# A nanobody against the Ty3-I Gag-Pol polyprotein

The target, from the transposon Ty3-I Gag-Pol polyprotein of Nephila pilipes: MAREQLKDSQLQDILAGSCPTSLVLQPLPVGQPPITLHCDVSMDRIRPFVPKMFRREIFNNLHALSHPGVRASLKMVAERYVWPSVRQDVVLWARTCLQCQRAKVSRHTRSEIGKSNRI

The starting nanobody: QVQLVESGGGLVQPGGSLRLSCVDSRSSSGDYIPNWYRQAPGKERELVAALINEDFTNYADSVKGRFTISRDNAKNTVYLQMRDLKPEDTAVYYCNLLDLRRMRRLPWGQGTQVTVSS

The site had two main parts, a target strand from Gln26 to Val30 and a loop running from Val41 to Pro48. The nanobody's CDR1 and CDR2 lay against the strand, while CDR3 reached both parts. Numbering is sequential along each chain and follows no antibody scheme. Nothing here was measured; all structures and effects are predictions.

## CDR3 and its neighbours

The first design changed binder aspartate 99, which only grazed target Ile46, to glutamate. Predicted binding was weaker than at the start, and the nanobody could not be placed reliably. So marginal a contact did not explain the loss, and the aspartate stayed.

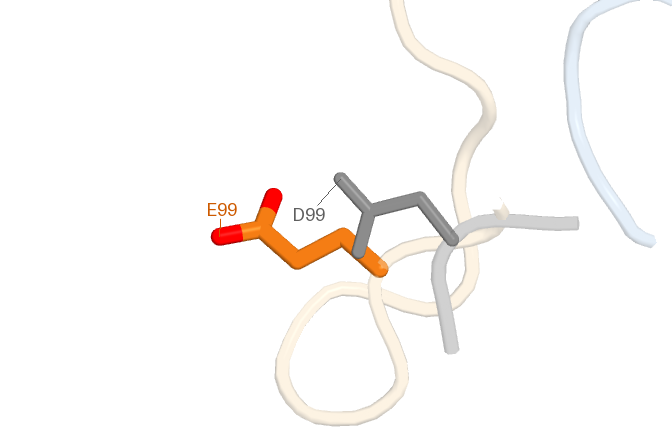
Aspartate 99 to glutamate, with the old side chain gray and the new one orange; target residues, blue in these close-ups, are too distant to appear here. Each close-up shows one of several predicted models, with close polar atoms joined by dashes; the text goes by what most predictions agree on, which may be fewer bonds.

Next, binder asparagine 58 went to glycine and methionine 103 to tyrosine. Asn58 had brushed target Gln26, while Met103 lay against target Val30, Ile46 and Pro48 and shared a backbone hydrogen bond with Ile46. The nanobody became a far weaker binder in the prediction, with no dependable placement. A rigid ring may have fitted poorly where flexible methionine sat, though the glycine could also have been responsible.

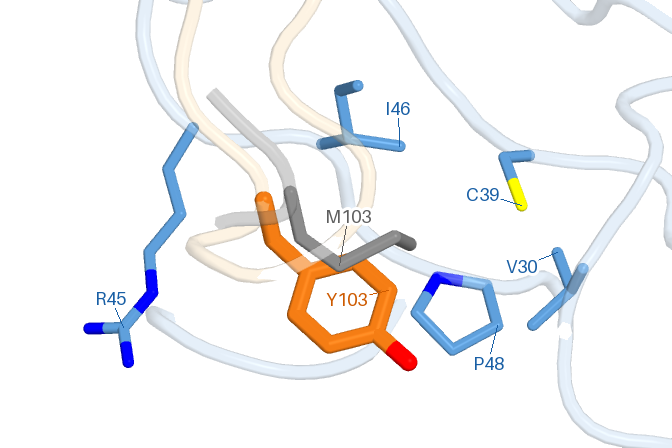
Methionine 103 to tyrosine, beside target Val30, Ile46 and Pro48.

Binder arginine 101, which made no consistent contact with the target, was changed to isoleucine. The computed result was essentially no change. Isoleucine found no lasting partner either, which probably explained the indifference, and the arginine was retained.

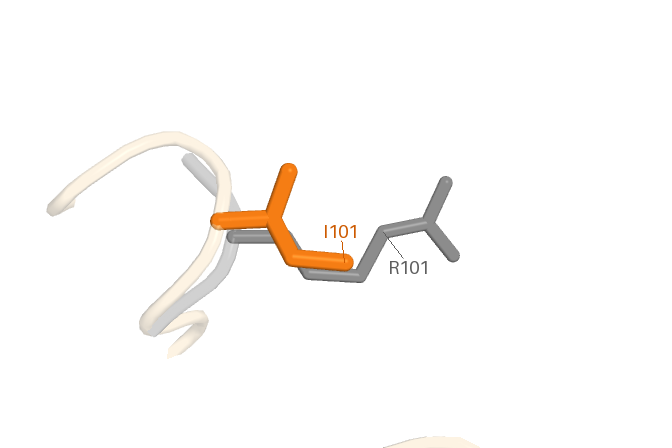
Arginine 101 to isoleucine, with no target residue near enough to draw.

Another design paired binder isoleucine 33 to serine with methionine 103 to isoleucine. Ile33 had rested on target Pro29, and Met103 on Val30, Ile46 and Pro48. The outcome was a large loss in predicted engagement, and no credible complex emerged. Serine offers little nonpolar surface and isoleucine branches close to the backbone, so either could have spoiled the fit.

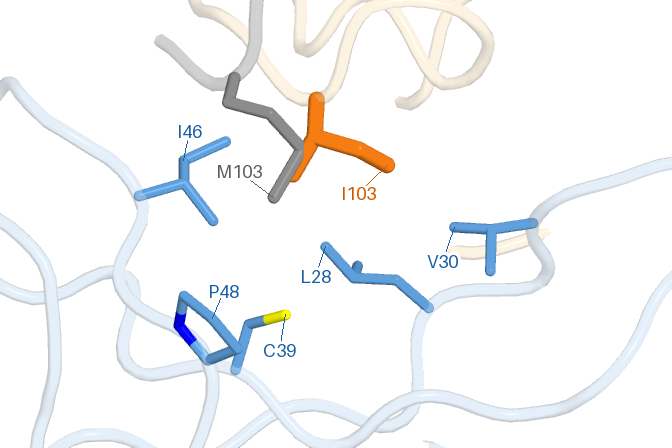
Methionine 103 to isoleucine, with target Val30, Ile46 and Pro48.

## Along the strand at Leu28 and Pro29

Binder leucine 100, which leaned on target Leu28 and Pro29, was changed to threonine. Modelled binding improved, and this became the working design. Thr100 still touched Leu28 and now hydrogen bonded to the backbone of Pro29. Threonine carries both a methyl and a hydroxyl, which likely suited a spot where nonpolar side chains adjoined an available backbone carbonyl.

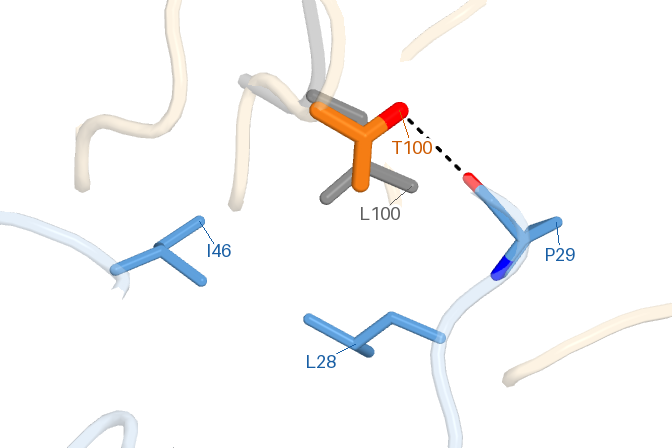
Leucine 100 to threonine, next to target Leu28 and Pro29.

Binder isoleucine 33 then went to valine, together with phenylalanine 56 to arginine. Ile33 by now touched target Leu28 and Pro29, and Phe56 lay against Pro27. The predicted interface became stronger, and both changes were carried forward. The new residues kept those same partners, and binder Ile52 gained contact with target Gln26. A slightly smaller residue at 33 may have let the surfaces settle together, but the credit could not be divided.

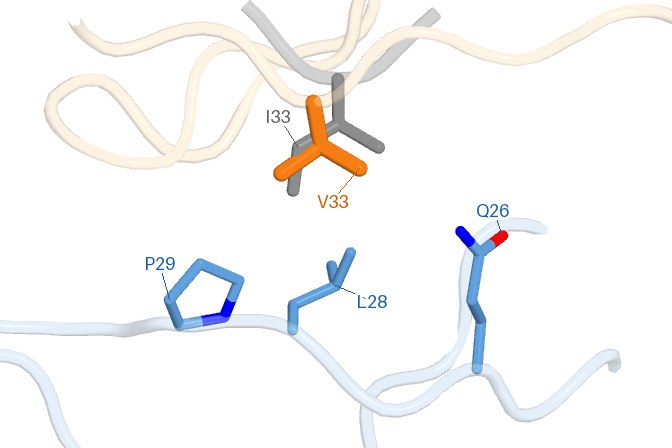
Isoleucine 33 to valine, with target Gln26, Leu28 and Pro29.

## CDR3 between the strand and the loop

Binder aspartate 99, still only skimming target Ile46, was changed to phenylalanine. In this variant, predicted binding was weaker than in the working design. The ring barely reached Ile46 either. Since glutamate had also lost ground, the aspartate may have helped shape CDR3, although the target contacts could not show that.

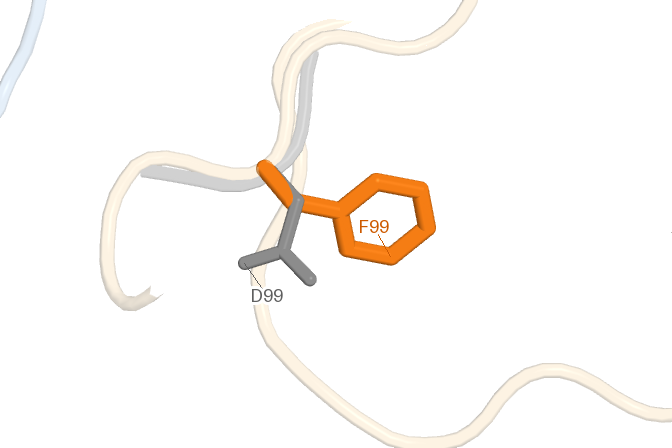
Aspartate 99 to phenylalanine, with no target residue in drawing range.

Binder arginine 105 was changed to methionine. The arginine had hydrogen bonded to the backbone of target Val41 and lain against Asp44, with which it also shared a main-chain hydrogen bond. The nanobody became a much weaker binder by prediction and had no reliable position on the target. Methionine is long and flexible but lacks the charge and hydrogen-bond donors that probably held this loop.

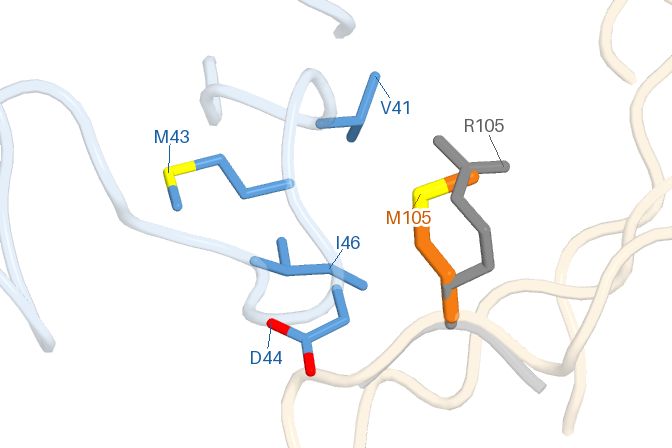
Arginine 105 to methionine, facing target Val41, Met43 and Asp44.

Binder threonine 100, touching target Leu28 and bonded to the Pro29 backbone, went to tyrosine. The computed verdict was a loss. Tyrosine rested on Pro29 but gave up both the hydrogen bond and Leu28, presumably because its hydroxyl sat too far out to replace that of threonine.

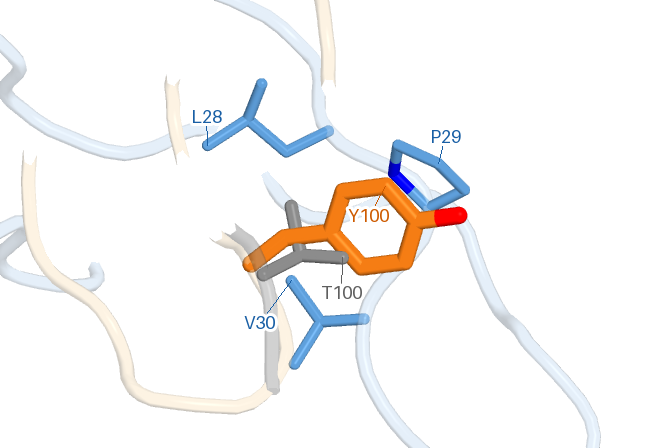
Threonine 100 to tyrosine, alongside target Leu28, Pro29 and Val30.

The next design combined binder valine 33 to tyrosine with arginine 104 to phenylalanine. Val33 had touched target Leu28 and Pro29, while Arg104 sat near the similarly charged target Arg45. Predicted engagement fell sharply. Phe104 lay against Arg45, but Tyr33 kept only Pro29, and binder Arg56 came away from target Pro27. Tyrosine may have crowded the strand, outweighing any relief of repulsion, though neither change was tested alone.

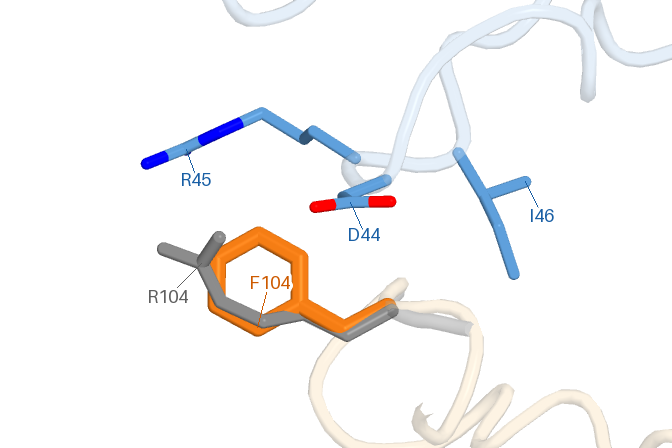
Arginine 104 to phenylalanine, near target Asp44, Arg45 and Ile46.

Binder arginine 105, the partner of target Val41 and Asp44, was also tried as histidine. Modelled binding weakened greatly. Histidine touched Val41, bonded to the backbones of Met43 and Asp44, and kept the main-chain pairing, but the bond to Val41 was gone. Elsewhere, binder Leu47 met target Val24, and binder Asn35 lost its hydrogen bond to target Gln26. The shorter side chain seemed to shift the whole nanobody, suggesting that arginine's reach mattered along with its polarity.

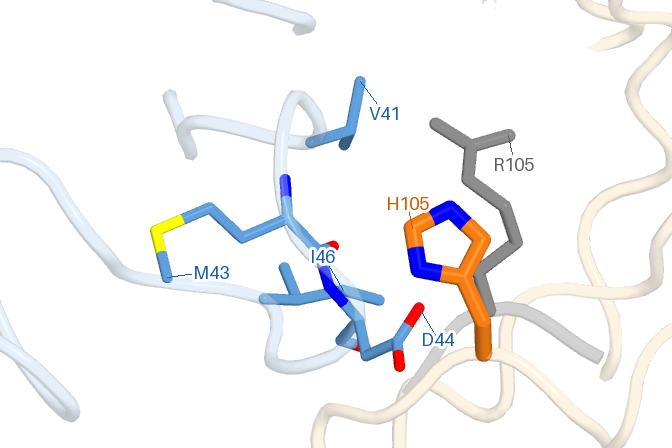
Arginine 105 to histidine, with target Val41, Met43 and Asp44.

## CDR1 and CDR2 around Gln26 and Pro27

Binder isoleucine 52, which touched target Gln26, was changed to tyrosine. The predicted interface grew stronger, making this the working design. Tyr52 hydrogen bonded to Gln26 and spread across Gln26, Pro27 and Leu28, while binder Thr100 took over from Met103 at target Val30. The broad ring probably covered this stretch of strand better than isoleucine could.

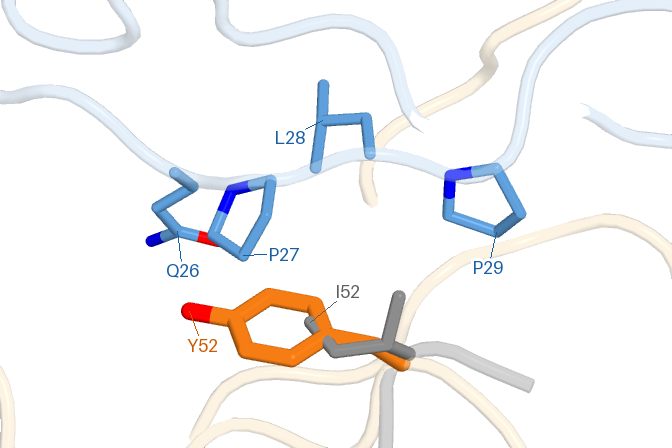
Isoleucine 52 to tyrosine, against target Gln26, Pro27 and Leu28.

Binder asparagine 35, hydrogen bonded to target Gln26, went to proline. Predicted binding was far weaker than in the working design, and no trustworthy arrangement was found. Proline could not supply that bond and may also have distorted the nanobody's own strand.

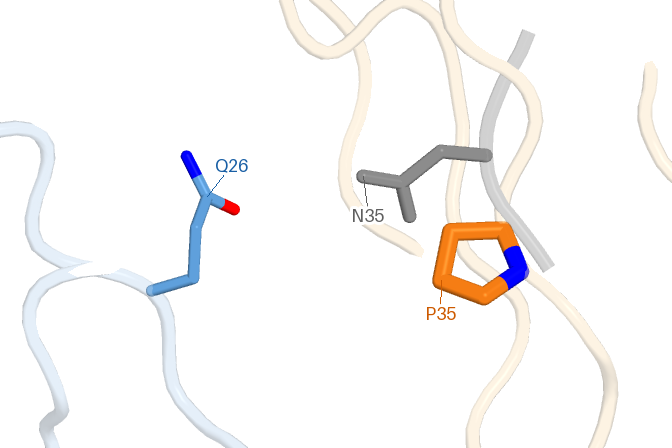
Asparagine 35 to proline, opposite target Gln26.

Binder arginine 56, which lay on target Pro27 and by this stage hydrogen bonded to Thr36, was changed to glycine. The nanobody came out neither tighter nor weaker in the prediction. Glycine held no stable contact, and the bond from binder Tyr52 to target Gln26 also disappeared. These interactions apparently contributed little on balance, but the arginine remained.

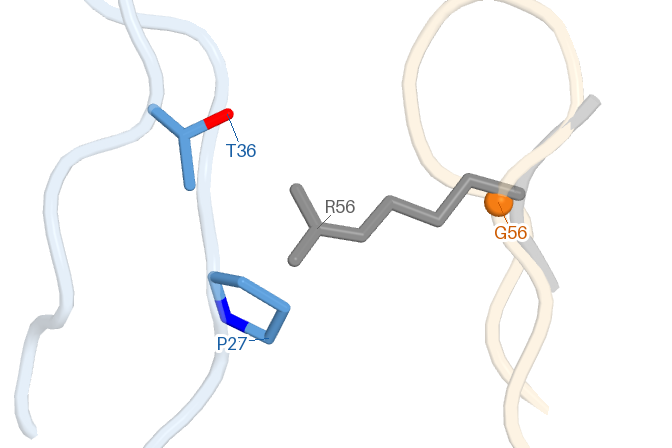
Arginine 56 to glycine, near target Pro27 and Thr36.

Binder valine 33, nestled against target Leu28 and Pro29, went to asparagine. The computed result was a large loss, with no convincing placement. A polar amide was likely a poor partner for these nonpolar side chains, in keeping with the earlier design containing serine here.

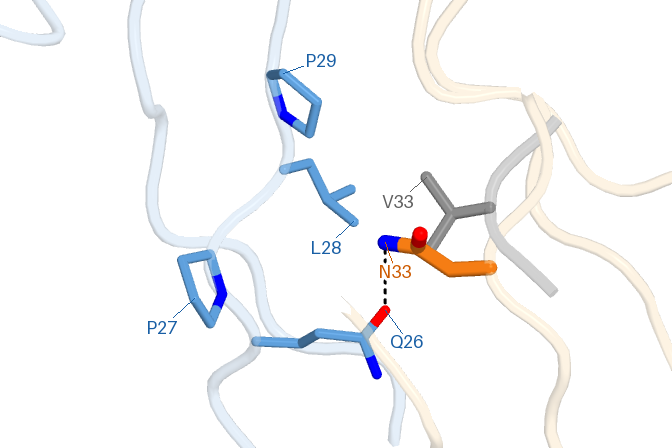
Valine 33 to asparagine, beside target Leu28 and Pro29.

Binder tyrosine 52, covering target Gln26 through Leu28 and bonded to Gln26, was changed to leucine. Predicted engagement declined. Leucine reached only Pro27, and binder Arg56 lost its own contact there. Because the Gln26 bond had vanished without cost in the glycine 56 design, the ring's coverage seemed the likelier source of tyrosine's advantage.

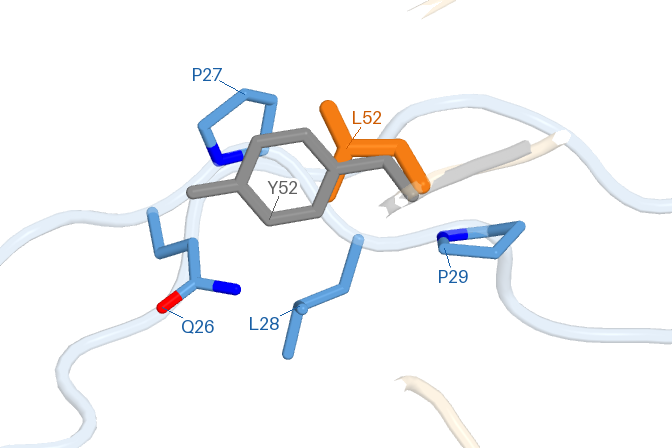
Tyrosine 52 to leucine, with target Gln26, Pro27 and Leu28.

Binder arginine 56, in contact with target Pro27 and Thr36, was changed back to phenylalanine. Modelled binding stayed about the same, so the working design stood. The ring kept Pro27 without bonding to Thr36. This tolerance hinted that valine 33 had driven the earlier paired gain, although position 52 had changed in between.

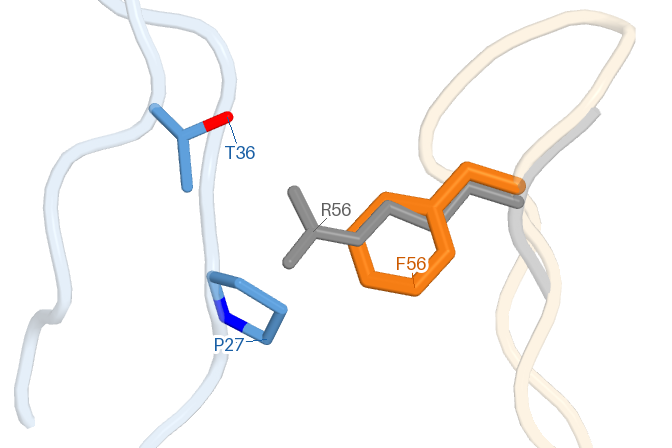
Arginine 56 to phenylalanine, by target Pro27 and Thr36.

## The assembled interface

The best design carried Val33, Tyr52, Arg56 and Thr100. Its predicted binding was far better than that of the starting nanobody, although the modelled interface was only moderately certain.

Its sequence was: QVQLVESGGGLVQPGGSLRLSCVDSRSSSGDYVPNWYRQAPGKERELVAALYNEDRTNYADSVKGRFTISRDNAKNTVYLQMRDLKPEDTAVYYCNLLDTRRMRRLPWGQGTQVTVSS

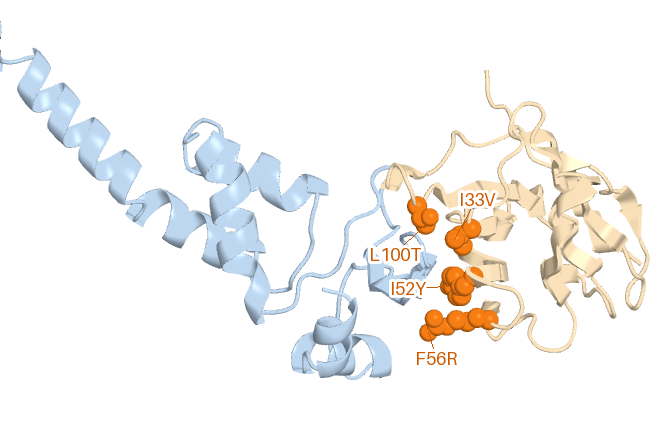
The final complex, with the target pale blue, the binder pale orange and the side chains that differ from the start as orange spheres.

Along the target strand, the predictions favored a compact nonpolar residue at binder position 33, a broad aromatic such as tyrosine at 52, and a small hydrogen-bonding residue such as threonine at 100. Asn35 was best left paired with target Gln26. At the target loop, they favored the long, positive Arg105 against Val41 and Asp44. Binder Leu98 and Met103 supplied nonpolar contact around target Ile46, though Leu98 was never varied and Met103 only alongside other changes.

Binder positions 56 and 101 tolerated the replacements tried, while the value of removing the charge at 104 remained unsettled. The predictions argued against polar residues and probably bulky ones at 33, proline at 35, a large ring at 100, and shorter, uncharged residues at 105. They also favored keeping Asp99, little as it touched the target.